The binder covers a patch of short strands and proline-bearing loops on a CHRD domain-containing protein from an unclassified member of the Oxalobacteraceae. The surface mixes small nonpolar side chains with histidines and lysines. Every structure and outcome described here comes from computation, and none from measurement.

Target sequence: MKMGIINQRFGLPWITACVAASLFAVSSGSIAQDAGKRDATEKSESAERSGKSGKSDDDTVTARLSGDKEVPPVQTNGSGQSTIKVDENGSVSGKVTVDNFTPTAAHIHQGPPDKAGPVIIPLNKTSKNTFSVPAKTKLTDDQFAAFKDGNLYINVHSKKYPGGEVRAQMKP

The starting design, an 81-residue minibinder: PLPLNVPYSEAELREVYEEIRRDFAANAGKVSEEDYRDIAEVLETMRRKVRAGPADPDDAARIQAIYAVLRDMLAIALARQ

Here is the predicted structure of the unmutated complex.
């Protein structure tokens, strides 16, 4: 077996920077105001401060994730909702929240609705069931073109379905 | 460097499996027992799929995604310490 083909230049650990950022960035903002979610729900007028807690485009659902959109389809009672959006300059923001399963990771991938494709943006785990787009995330020109063609998707993985449990294409 | 955002060949899938397997082994004493079990379970799934070989390009892309999942899970587990 010729395993000497292992990338000897660099077997670099591509530790996903978004994982580390998700543990720290959310902690600094959200933990100081954990009650802020409660405040935003109960006091919409004072939500001006709460609404600035890292959501640029609050609560607008842009996609619903389900197992039947996986490739191949996954039978699951799990679901997800996404507020992830792409601005005209290619900046990405928002989050995905899941229900009825334990997520292990979430990513944006490049691929058409009937294919699986590579990860392009790892998402930060910001709570047990929520993953957020890392701060200052911007698509490359090629990725933005893929987005406009409907060829980016959100995928949330689990131990049972490590290739993905729920999926949705991102709408241009 | 092997970027995540391009498709991996079958040989590259074997390469990144061996990389994450070794990285997990090297860090196993630094994570909780629960995180160890969770990562080990997903790592075993990746091992089986890599050993069988990808059935088609979609399968190859899903195996590559499992590698990304393992990187994420290990990084989270280490950050909890």
């Amino acid at each position: 077996m010729k395993m000497g083909i292992i990338n000897q230049r660099f077997g670099l650990p591509w530790i996903t920077a978004c994982v580390a950022a998700s543990l720290f960035a959310v902690s600094s903002g959200s933990i100081a105001q954990d009650a802020g979610k409660r405040d935003a729900t109960e006091k919409s007028e004072s939500a001006e401060r709460s609404g600035k807690s890292g959501k640029s485009d609050d609560d607008t659902v842009t996609a619903r994730l389900s197992g039947d959109k996986e490739v191949p389809p996954v039978q699951t009672n799990g679901s997800g909702q996404s507020t992830i959006k792409v601005d005209e300059n290619g900046s990405v923001s928002g989050k995905v929240t899941v229900d009825n399963f334990t997520p292990t990771a979430a990513h944006i991938h490049q691929g058409p609705p009937d294919k699986a494709g590579p990860v392009i943006i790892p998402l930060n785990k910001t709570s047990k069931n929520t993953f957020s787009v890392p701060a200052k995330t911007k698509l490359t020109d090629d990725q933005f073109a893929a987005f406009k063609d409907g060829n980016l998707y959100i995928n949330v993985h689990s131990k049972k379905y490590p290739g993905g449990e729920v999926r949705a294409q991102m709408k241009p | 460097p092997l970027p995540l955002n391009v498709p991996y060949s079958e040989a590259e899938l074997r390469e990144v499996y061996e990389e994450i397997r070794r990285d997990f082994a090297a860090n196993a004493g630094k994570v909780s027992e629960e995180d160890y079990r969770d990562i080990a379970e997903v790592l075993e799934t990746m091992r089986r799929k890599v050993r069988a070989g990808p059935a088609d390009p979609d399968d190859a892309a899903r195996i590559q995604a499992i590698y990304a999942v393992l990187r994420d899970m290990l990084a989270i587990a280490l950050a909890r310490q």

The binder meets the target mainly through helices 2 and 3. Substitutions are always in the binder, and each mutant is built on and compared with the baseline, the best design so far.

E41W replaces a helix 2 glutamate that lies against target Lys159 and forms a salt bridge with it. If it is applied, predicted binding goes down sharply. The mutant has no reliable placement on the target, so its contacts cannot be read. Losing the charge pair is a likely cause, though the bulky indole may also fit poorly.

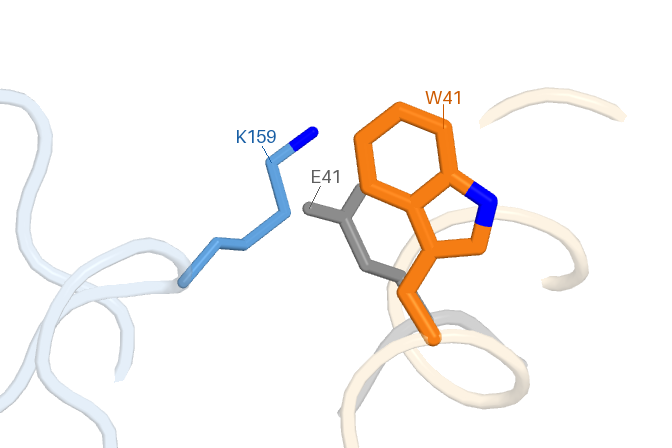
E41W laid onto the baseline pose beside target Lys159, with the old side chain gray, the new one orange and target residues blue. Here and below, any dashes link polar atoms that lie close in one sampled model; the text counts only contacts that most of the models share.

P1L changes the binder's first residue, a loop proline with no consistent target contact. Introduce it and what you get is a predicted improvement in binding, so Leu1 enters the baseline. The pose shifts, and the leucine grazes target Arg9 and Phe10. A little added nonpolar contact may help, but so faint a touch is a weak explanation.

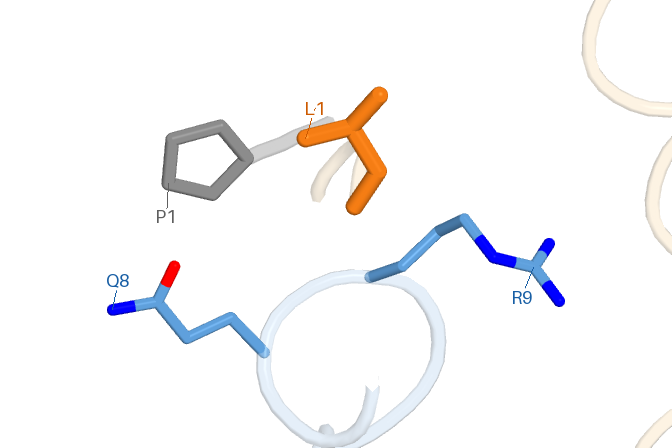
P1L near target Gln8 and Arg9, with the old binder laid onto the new pose.

N5Q lengthens a loop asparagine that rests on target Ile120. Against the target, this mutant is predicted to fare far worse than the baseline. No dependable pose emerges. Glutamine keeps the amide but carries it one carbon farther out, which suggests that reach matters here.

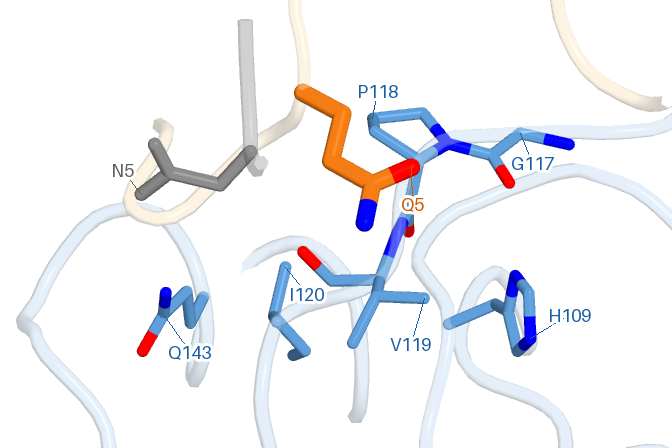
N5Q laid onto the baseline pose, with target His109, Gly117, Pro118, Val119, Ile120 and Gln143.

A68G removes a helix 3 methyl group that lightly touches target His107 and Val119. It would seem that this leaves predicted affinity lower. In a shifted pose, Gly68 brushes only His107, while binder Arg71 gains a contact with target Trp14. The missing methyl and glycine's poor helix propensity could both outweigh that gain.

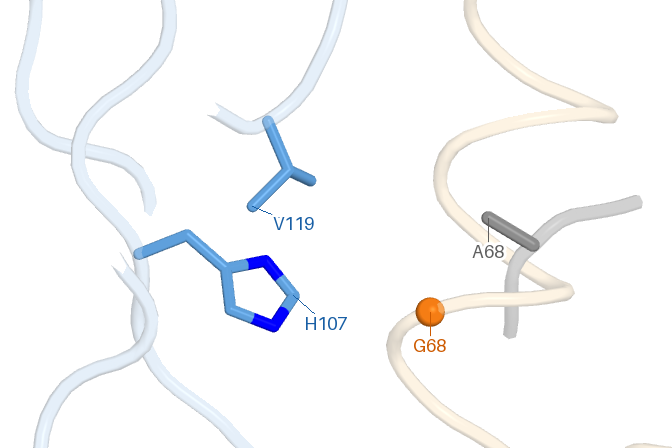
A68G with target His107 and Val119.

N5D puts a carboxylate in place of the amide lying on target Ile120. Assuming the binder acquires it, the complex is expected to be much less stable. The model cannot place this mutant with confidence. Aspartate is about the size of asparagine, so length alone cannot account for both results at this position. A neutral amide may suit this nonpolar spot better than a charge does.

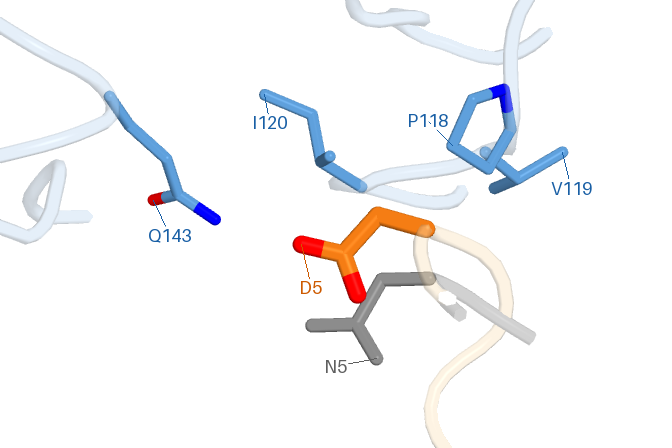
N5D laid onto the baseline pose, with target Pro118, Val119, Ile120 and Gln143.

R62D reverses the charge of a helix 3 arginine that hydrogen-bonds to the backbone of target Val71 and lies against that valine and Pro72. With it, the modelled binder holds the target far less firmly. The pose moves, and Asp62 only skims target Ala116 and Gly163. Aspartate probably fails because it has neither arginine's reach nor its hydrogen-bond donors.

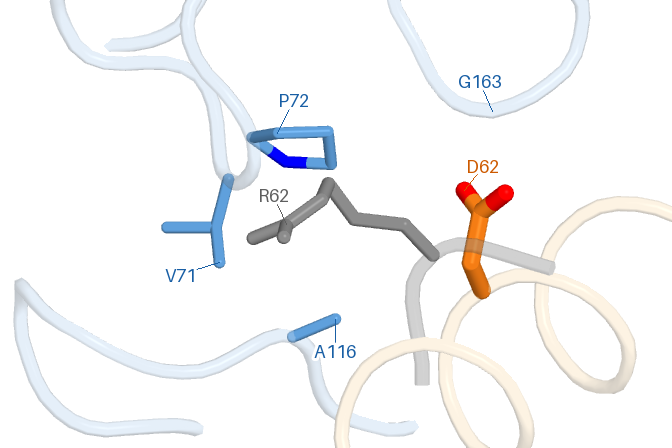
R62D with target Val71, Pro72, Ala116 and Gly163.

P57E replaces a helix 3 proline that makes no lasting contact with the target. If it is applied, predicted binding goes up, and Glu57 joins Leu1 in the baseline. The pose shifts, but the glutamate finds no steady partner either, so the contacts do not explain the gain. A change in the local backbone is one possibility.

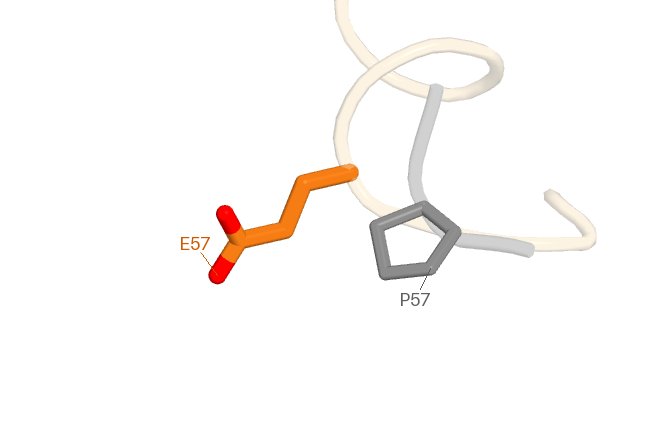
P57E, with no target residue close enough to be drawn.

L4T and E33A come together. Loop residue Leu4 grazes target Pro118 and Val119, while Glu33 in helix 2 has no regular target contact. Introduce both and what you get is a steep decline in predicted binding. In the altered pose, Thr4 brushes only Pro118, and Ala33 stays out of the interface. Reduced nonpolar coverage at position 4 may contribute, but the two effects cannot be separated.

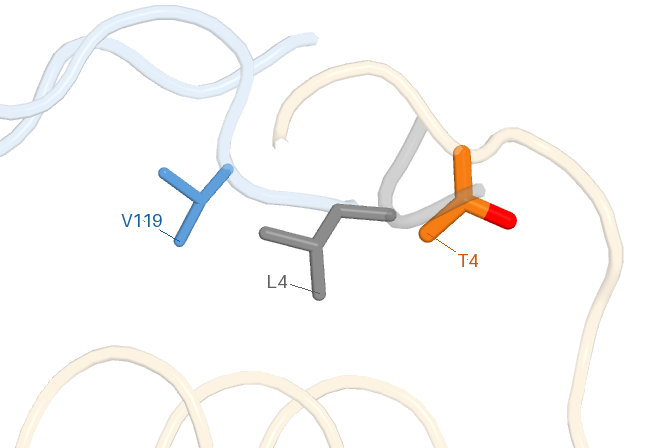
L4T with target Val119.

N5S and D72N are also paired. In the present baseline, binder Asn5 lightly touches target Pro118, Val119, Ile120 and Gln143, and binder Asp72 hydrogen-bonds to target His107. This mutant's predicted binding falls far below the baseline's. It has no trustworthy pose. Serine shortens an already sensitive position, and removing the charge at 72 could weaken the histidine bond. Either might be responsible.

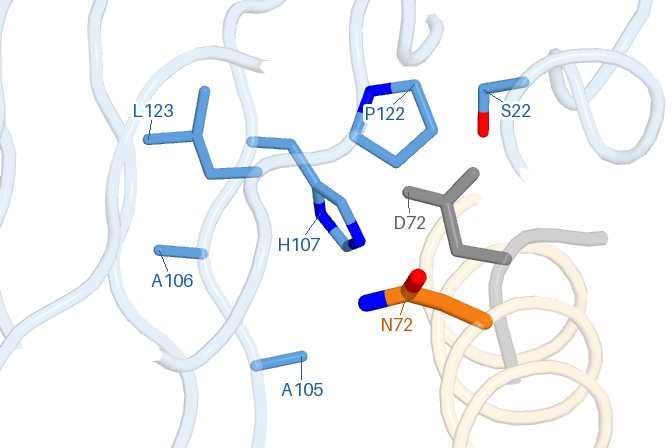
D72N with target Ser22, Ala105, Ala106, His107, Pro122 and Leu123.

I66V trims one carbon from a helix 3 isoleucine that sits on target Pro162. It would seem that this leaves computed affinity much lower. Val66 still meets Pro162, though the pose shifts. Isoleucine may fill the space against the proline ring more completely, but the contacts alone do not explain so large a drop.

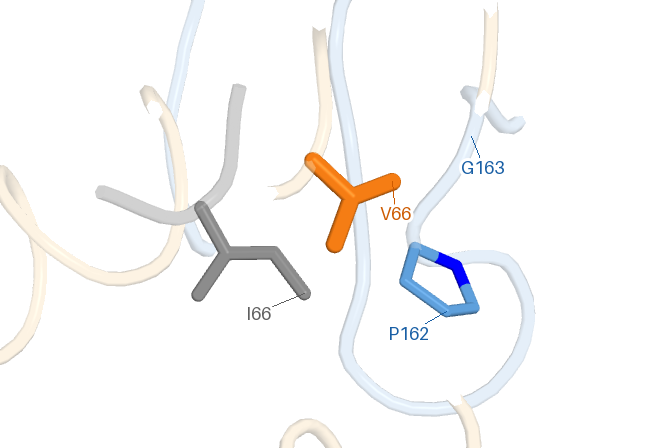
I66V with target Pro162 and Gly163.

A61L enlarges a helix 3 alanine nestled against target Ala116 and Gly117. Assuming the binder acquires it, the complex is predicted to be less stable. Leu61 keeps both neighbors and adds target Pro118, in a changed pose. The helix probably needs to lie close to this loop, and a larger side chain may hold it off even while touching more of it.

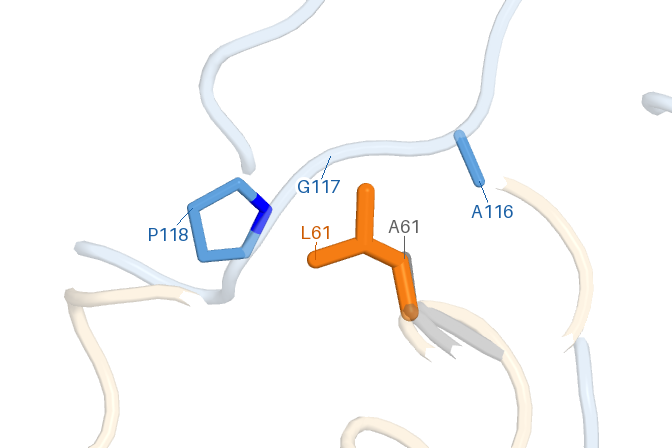
A61L with target Ala116, Gly117 and Pro118, the old binder laid onto the new pose.

V42A shrinks a helix 2 valine that presses against target Lys159. With it, the binder is expected to hold the target much less firmly. Its position on the target becomes uncertain. Lysine has a long hydrocarbon stem beneath its charge, and valine plausibly supports that stem in a way alanine cannot.

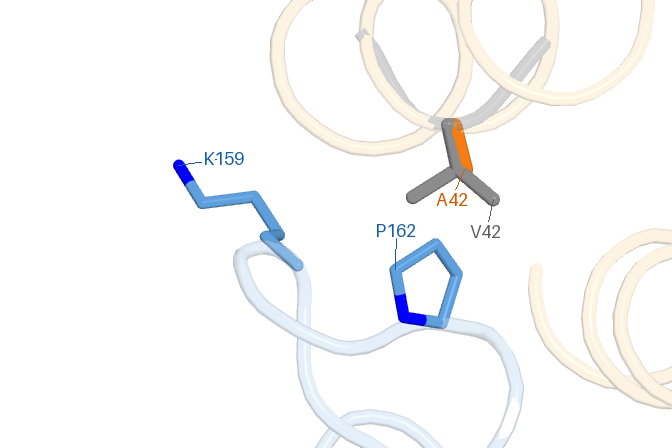
V42A laid onto the baseline pose, with target Lys159 and Pro162.

A68Y places an aromatic ring where binder Ala68 brushes target His107 and Val119. If it is applied, predicted binding goes down steeply. The pose changes, leaving Tyr68 in faint contact with target Pro162 and Gly163. Binder Asp58 loses its hydrogen bond to the target Ala116 backbone, and binder Arg62 loses both its bond to target Val71 and its contact with Pro72. The ring appears to displace the helix. Since glycine also falls short, alanine looks well matched to this space.

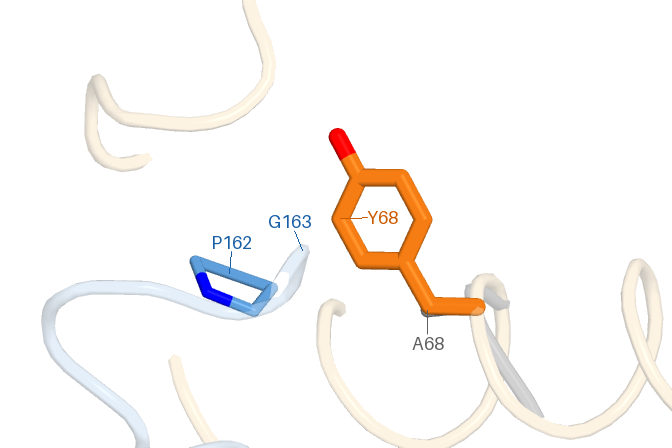
A68Y with target Pro162 and Gly163, the old binder laid onto the new pose.

L1S and D58W change both the terminus and helix 3. Binder Leu1 has no steady contact in this baseline, whereas Asp58 lies against target Val71 and Lys115 and hydrogen-bonds to the Ala116 backbone. Introduce the pair and what you get is a large predicted decline in binding. No convincing pose is found. Tryptophan may crowd the loop and forfeit the hydrogen bond, but the mutant also gives up the earlier favorable Leu1, so neither substitution can take sole blame.

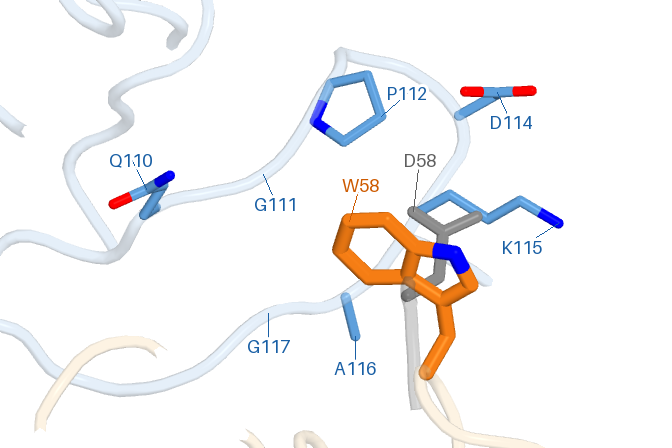
D58W with target Gln110, Gly111, Pro112, Asp114, Lys115, Ala116 and Gly117.

E33P puts proline in helix 2, replacing a glutamate with no stable target contact. Predicted binding for this mutant is about equal to that of the baseline, which stays unchanged. The pose shifts, and Pro33 likewise has no steady partner. This tolerance hints that L4T drove the earlier paired loss, although proline is no direct test of alanine.

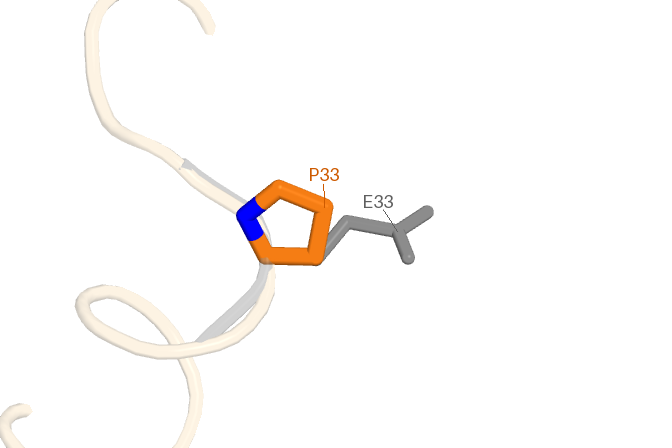
E33P, with the old binder laid onto the new pose and no target residue close enough to be drawn.

V6R and D58N are made together. Loop residue Val6 grazes target Pro118, and binder Asp58 contacts target Val71 and Lys115 while bonding to the Ala116 backbone. It would seem that the pair leaves predicted affinity higher, and both are carried forward. In a shifted pose, Arg6 still only skims Pro118. Asn58 keeps Val71 and the backbone bond but no longer rests on Lys115. That bond evidently needs no negative charge, yet the contacts do not explain the gain or show which substitution supplies it.

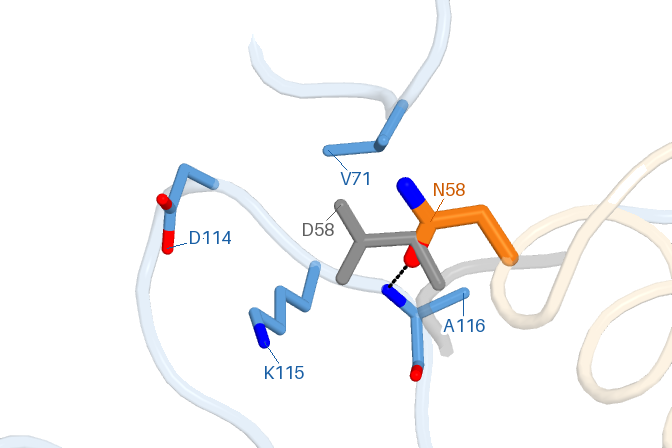
D58N with target Val71, Asp114, Lys115 and Ala116.

This mutant is the best design of the run, carrying P1L, V6R, P57E and D58N. It is predicted to bind far better than the starting design, with a confidently modelled interface.

Final sequence: LLPLNRPYSEAELREVYEEIRRDFAANAGKVSEEDYRDIAEVLETMRRKVRAGPADENDAARIQAIYAVLRDMLAIALARQ

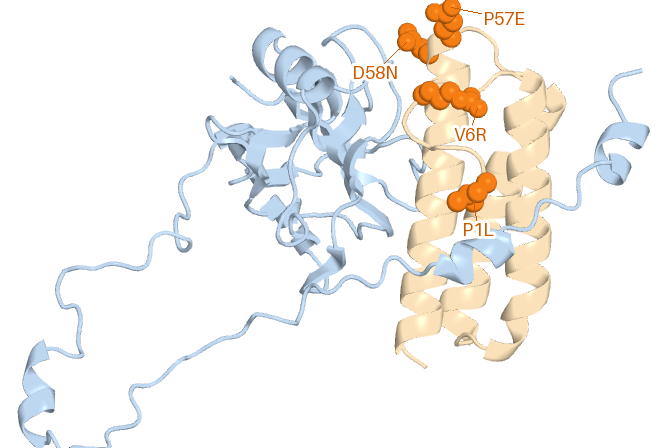
The whole final complex, with the target pale blue, the binder pale orange and side chains that differ from the start as orange spheres.

For this target, the predictions favor a close fit along two binder helices. On helix 2, target Lys159 is best met by both charge and nonpolar support: Glu41 and Val42, alongside a second salt bridge from the untested Asp38. On helix 3, they favor a compact polar residue at 58 to bond with the target Ala116 backbone, a long donor such as Arg62 to reach target Val71, isoleucine at 66 against target Pro162, and alanines at 61 and 68. Binder Asp72 bonds to target His107, though it is never changed alone. Binder Val69, Met73 and Ile76 cover the target's strands, and Glu15 and Arg71 meet target Phe10 and Trp14, all untested.

In the binder's opening loop, asparagine is preferred at 5 and, less certainly, leucine at 4. The predictions argue against bulk at 41, 61, 68 and perhaps 58, against smaller side chains at 42, 66 and 68, and against aspartate at 5 or 62. The modelled gains come from the periphery, at 1, 57 and the pairing of 6 with 58, while the central contacts are preserved.